The target is a type III secretion protein from Rhodobacterales.

Target sequence: MREFASLVAVRNRKLDRFRAAEQQAKRERFQAVKAVEEARAAVEDYRKEIMTLELDLLNEVLNTRVTVTDLTAIEHTLKEAEEKAHALMDDVRQAEDALLEAEETQRQASLDKRAAQASLNKSTEILNILKEDHKAALVQAEDAEIDAFVEVRYGRAGASR

Starting binder: DVIEQLRKVIQRVREKIDENDGDDEQTKNLILILEKLMAILDYFERRKAFFDAHADDSDRRRRRRRRRRR

In silico complex, binder last:
Amino acid sequence: MREFASLVAVRNRKLDRFRAAEQQAKRERFQAVKAVEEARAAVEDYRKEIMTLELDLLNEVLNTRVTVTDLTAIEHTLKEAEEKAHALMDDVRQAEDALLEAEETQRQASLDKRAAQASLNKSTEILNILKEDHKAALVQAEDAEIDAFVEVRYGRAGASR
Amino acid sequence: DVIEQLRKVIQRVREKIDENDGDDEQTKNLILILEKLMAILDYFERRKAFFDAHADDSDRRRRRRRRRRR
């Protein structure tokens, strides 16, 4: 009886820990979603920025006075732009991977919390049954004492036999 | 289309090289210009492929929005 109440208390504290872990996982997933959105926005902003630069460089290439030196400088600028585009896409990929990890962590935390809730529910139900059985036994013992008292004073034991 | 404009420029340079029989130094300079133009064209062809892959990521974003319609 007392040992089972202690089990219920242990399981309730375990549930509280899993609830806290689930809430932390939800916050971290939300932050990962925001990080993906920010990384994708950076790619889109860069795409718009580079379009203008690329058009300006194309117009320079189409100029009949352009030199090999001018073209070499243009090639260098385009190589730098390509490197930045790849870096930004790598940032998106890293943010997306982090989101997938956060989603899995949240899924597992939710499963752990549900299992802890189920264990607590079962233990609480059993504890309540044990308390009702104990209460009924105390009432029966009290009734038996009263019956024995009455039988000693007024009943068959006094009549003998 | 950037790629088509560059191809036209490259073709004009090739035609000038073919027409330029008597000036080795101008021909050499035009060949260097052609080399650089072809490198720039290669950049824009790679850029097109790169941003086509990014458009696939945008399709994934649009699919996520469609899933929220319920």

The structures and binding effects below are model predictions, and experiments might show something different.

How do N29->I and Y43->N, both in the binder's second helix, compare with the start?

Result: The mutant comes out behind in the prediction, with no reliable pose. N29 only grazes target V68, whereas Y43 hydrogen-bonds to target E54 and rests against L78 and E82. The small asparagine probably cannot span that surface, though neither substitution is tested alone.

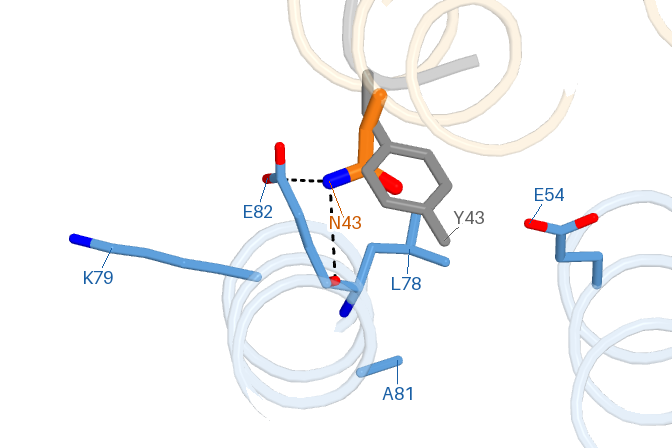
Y43->N near target E54, L78 and E82, with the old side chain gray, the new one orange and target residues blue. Here and below, any dashes link polar atoms that lie close in one sampled model; only those that persist from model to model count as bonds in the text.

What do K36->Y and L37->I do in the same helix?

Result: The calculation disfavors them. Tyrosine keeps K36's packing on target L71 and T72 and adds V68, but cannot form the salt bridge to E75. Isoleucine only brushes target L71, which L37 packs against. Either loss could be responsible.

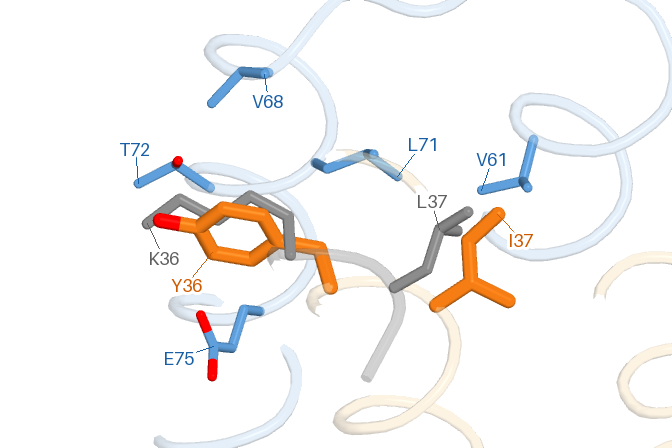
K36->Y and L37->I beside target V68, L71, T72 and E75.

What happens with Q5->I in the first helix and I33->D in the second?

Result: This mutant is far inferior by the score and has no dependable pose. Q5 hardly reaches target L58 and L62, while I33 sits on target V68 and L71. The likelier cause is aspartate, since burying a charge against nonpolar side chains is costly.

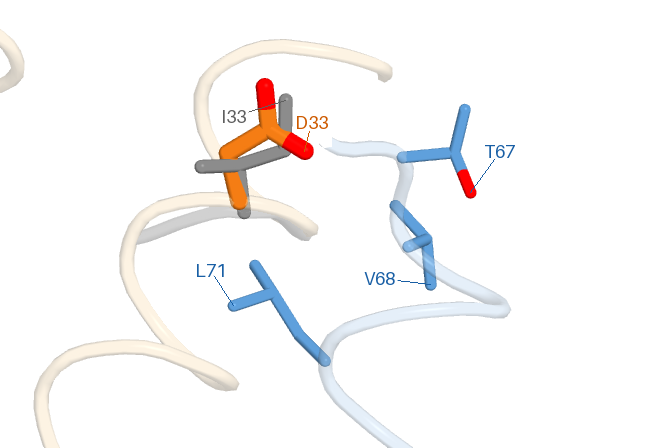
I33->D near target V68 and L71, with the mutant laid onto the earlier design's pose.

How does the binder take I40->M with F51->V?

Result: It comes out far behind in the prediction, and its placement is uncertain. I40 packs against target I74 and L78, and F51 against target R47. A more flexible chain at 40 and a smaller one at 51 could each loosen the fit.

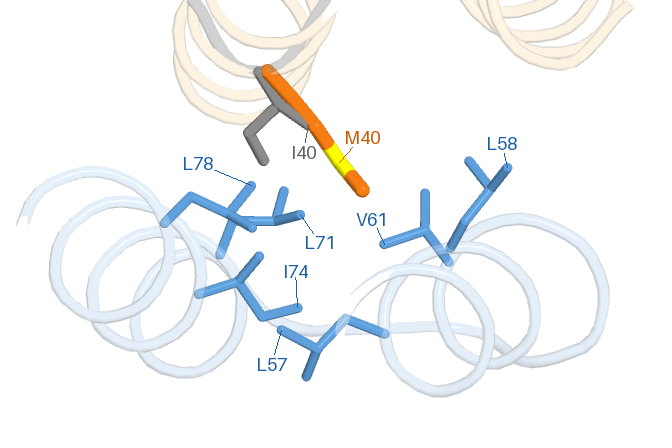
I40->M among target L71, I74 and L78.

What about the neighboring substitutions Y43->K and F44->Y?

Result: The calculation strongly disfavors the pair and settles on no trustworthy pose. Both original rings lie against target E54. Lysine might seem suited to the nearby glutamates, but it gives up the ring's broad packing surface. The hydroxyl added at 44 may also contribute.

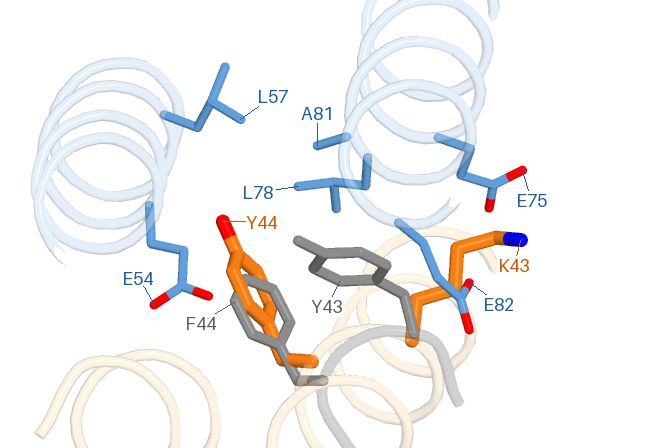
Y43->K and F44->Y near target E54, L78 and E82.

How do the conservative substitutions Y43->F and R46->K fare?

Result: They are inferior by the score, again without a reliable pose. Phenylalanine lacks the hydroxyl that bonds to target E54, and lysine offers fewer hydrogen-bonding options than R46 in its salt bridge with target E82. Their effects cannot be separated.

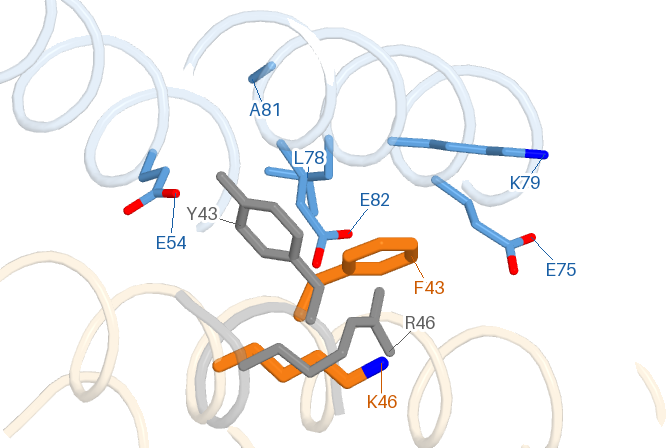
Y43->F and R46->K near target E54, L78 and E82.

What follows from reversing a charge late in the second helix, R61->E?

Result: The mutant comes out about level in the prediction, so the start remains the best design so far. R61 packs against the like-charged target R40, while glutamate finds no lasting partner. Relief from repulsion may simply offset the lost packing.

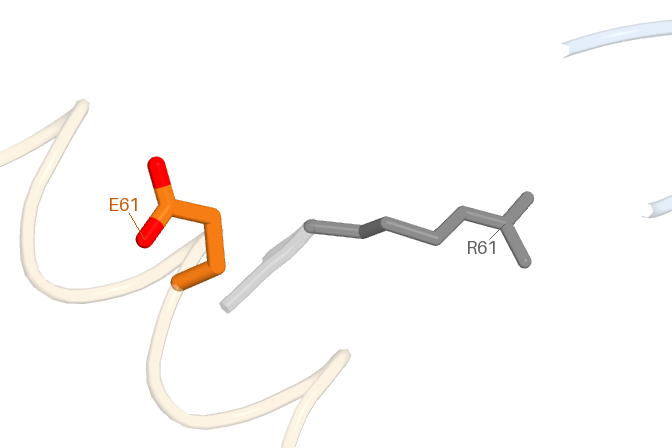
R61->E, with the old binder laid onto the new pose and no target residue close enough to draw.

What does I40->L do by itself?

Result: The calculation disfavors it and cannot place the binder with confidence. Leucine is an equally nonpolar isomer, so the patch at target I74 and L78 appears to prefer isoleucine's particular shape, branched next to the backbone.

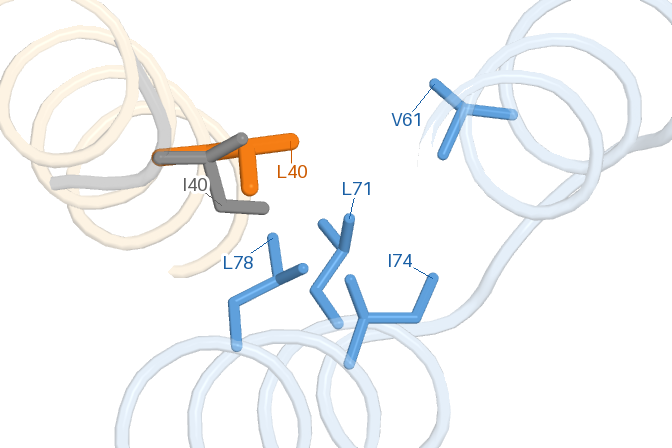
I40->L among target L71, I74 and L78.

How does H54->Y, further along the second helix, compare?

Result: It comes out ahead in the prediction and becomes the best design so far. Histidine touches target V43, R47 and M89, and tyrosine keeps V43 and M89 while leaving R47. Its larger ring plausibly covers these nonpolar side chains better.

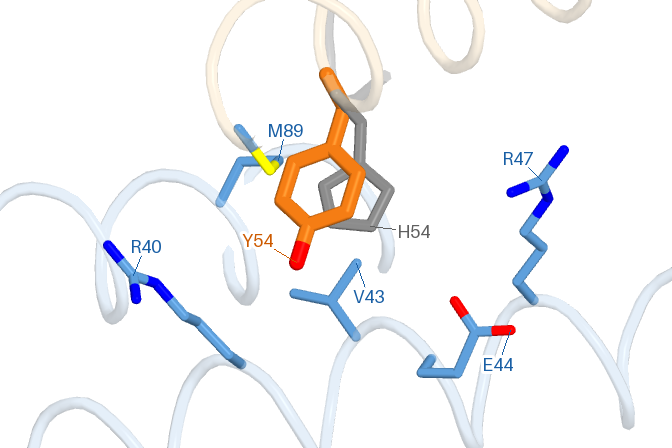
H54->Y beside target V43, R47 and M89.

With Y54 in place, what do F44->M and R66->A do?

Result: The mutant is superior by the score, and both substitutions are carried forward. Methionine keeps F44's contact with target E54 and also reaches L78. Binder V2, I40 and F51 pick up target L55, E75 and V43, respectively. Position 66 has no stable contact before or after, so the flexible methionine is the likelier contributor, though it is not isolated.

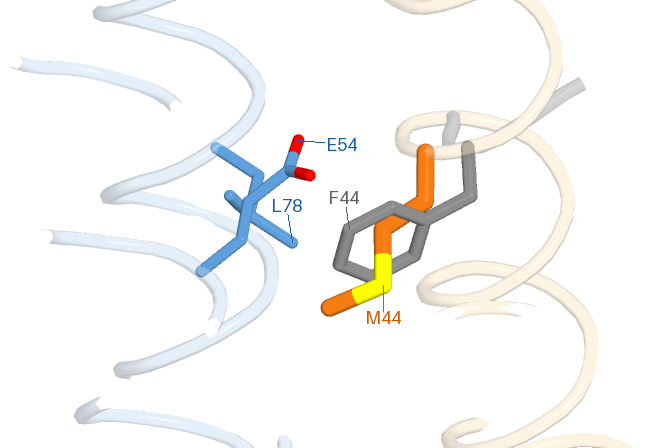
F44->M beside target E54 and L78.

What is the effect of V2->M, near the beginning of the first helix?

Result: It is disfavored by the calculation relative to the best design so far. Valine packs on target E54, L55 and L58, and methionine loses E54. Other contacts are gained and lost, with binder I40 leaving target E75 and binder F51 leaving target V43. The longer chain may nudge the binder out of position.

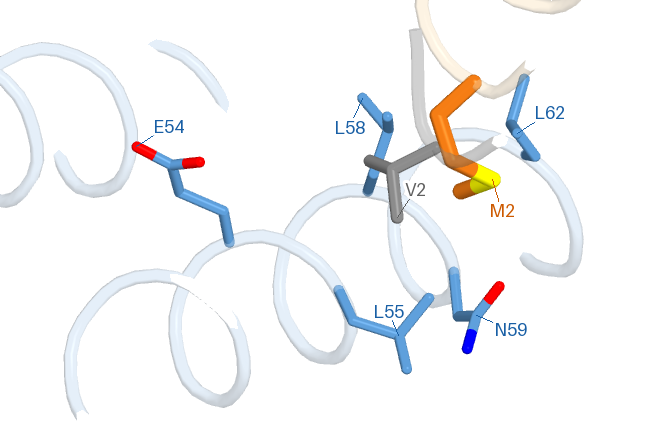
V2->M near target E54, L55 and L58.

And V2->T at the same position?

Result: The score is essentially unchanged, and valine stays. Threonine holds target E54 and L58 but lets go of L55. It is polar yet shaped like valine, suggesting that compactness matters more here than being strictly nonpolar.

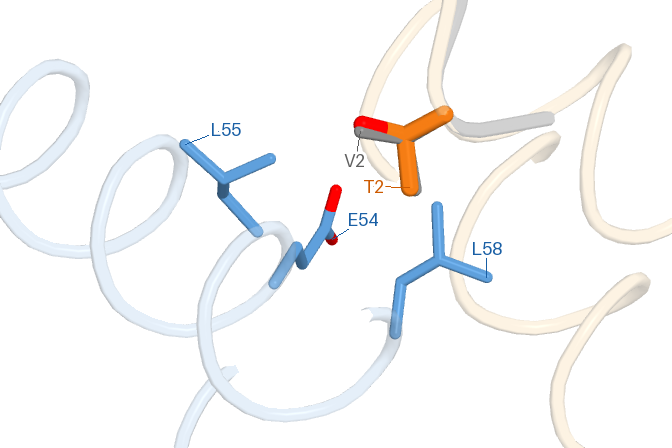
V2->T near target E54, L55 and L58.

How does V2->I fare together with R65->D in the second helix?

Result: The mutant comes out behind in the prediction. Like methionine, isoleucine keeps target L55 and L58 but loses E54, and binder F51 again leaves target V43. Aspartate removes R65's repulsion with target R40 but scarcely touches it. This fits a size limit at position 2, although R65->D may share responsibility.

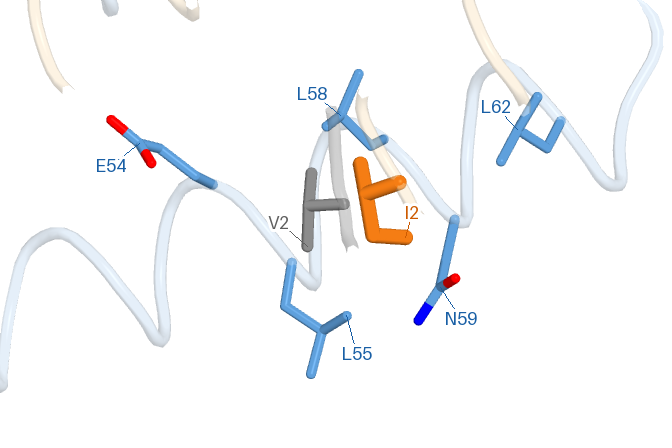
V2->I near target E54, L55 and L58.

What do two methionines, F51->M and R61->M, do?

Result: They are far inferior by the score. F51 now spans target V43, R47 and A85, whereas methionine keeps only R47 and adds M89. R61, though near the like-charged target R40 and R93, now forms a salt bridge with E96; its replacement merely skims target L100. Since R61->E made little difference in the starting design, the missing ring is the stronger suspect.

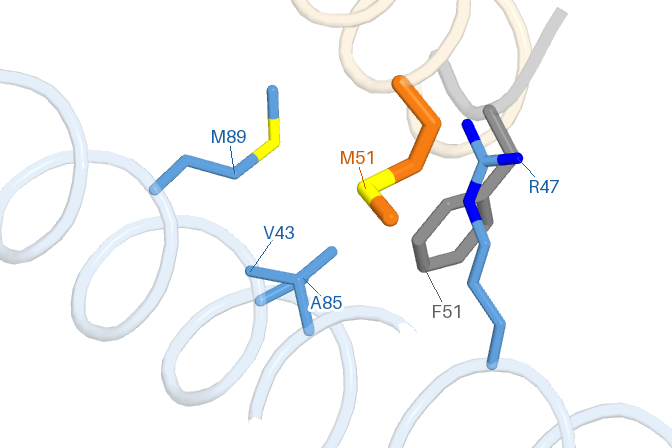
F51->M among target V43, R47, A85 and M89.

What happens with I40->F and F51->N?

Result: The mutant comes out far behind in the prediction. Phenylalanine at 40 keeps target I74 and L78 but trades L71 and E75 for L57, L58 and V61. Asparagine at 51 only brushes target R47, and binder F50 loses target A85. Bulk at 40 may displace the helix, while the small polar residue probably leaves F51's site unfilled.

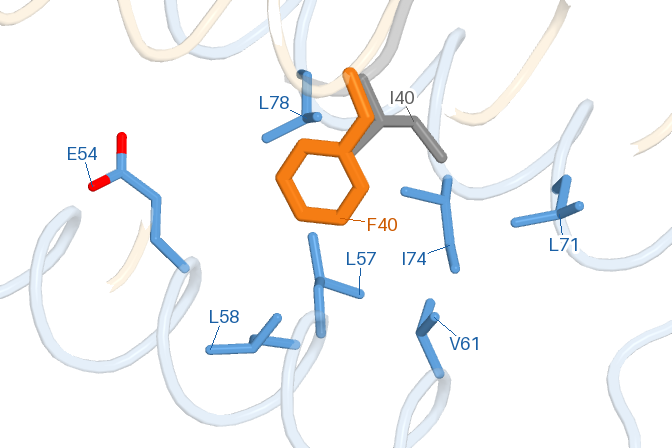
I40->F among target L58, V61, I74 and L78.

How do R47->I and F50->L in the second helix compare?

Result: The calculation favors them, and both are kept. Isoleucine gives up binder R47's salt bridge to target E54, retains target I50 and adds L78 and E82. Leucine preserves F50's contacts with target A85, H86 and M89. Binder F51 and Y54 also gain target M89 and V92, respectively, and binder R61 and R65 no longer crowd target R40. Closer nonpolar packing plausibly outweighs the lost bridge, though neither substitution can be credited alone.

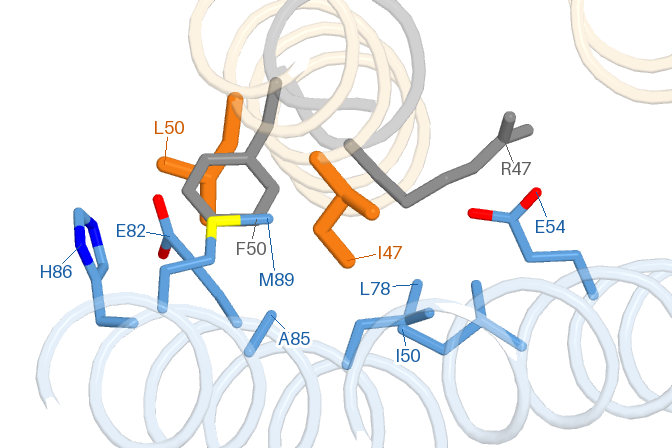
R47->I and F50->L beside target I50, E54, L78, A85 and M89.

The best design overall carries F44->M, R47->I, F50->L, H54->Y and R66->A. It comes out far ahead of the start in the prediction, with a confidently modelled interface.

Final sequence: DVIEQLRKVIQRVREKIDENDGDDEQTKNLILILEKLMAILDYMERIKALFDAYADDSDRRRRRRARRRR

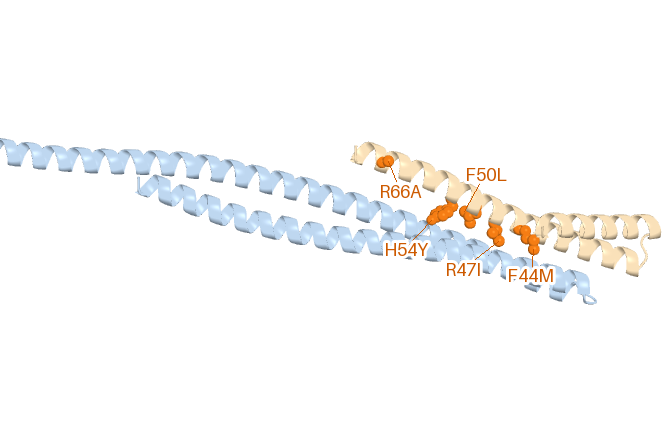
The final complex, with the target pale blue, the binder pale orange and side chains that differ from the start as orange spheres.

The predictions favor a binder whose second helix lays nonpolar side chains along the target's helices. Binder I33, L37 and I40 cover target L71, with I40 also reaching I74 and L78. Y43, M44 and I47 gather around target L78, while L50 and the rings of F51 and Y54 surround target M89. On the first helix, position 2 suits a compact valine or threonine against target E54 and L58. Binder K36 and R46 supply positive partners for target E75 and E82.

The calculations argue against a longer chain at position 2 and against reshaping I40, even to leucine. They also caution against a charge at 33 and against replacing K36, Y43 or F51, although that evidence comes only from paired substitutions. A salt bridge is not always worth keeping: at binder position 47, the favored design has nonpolar packing in its place.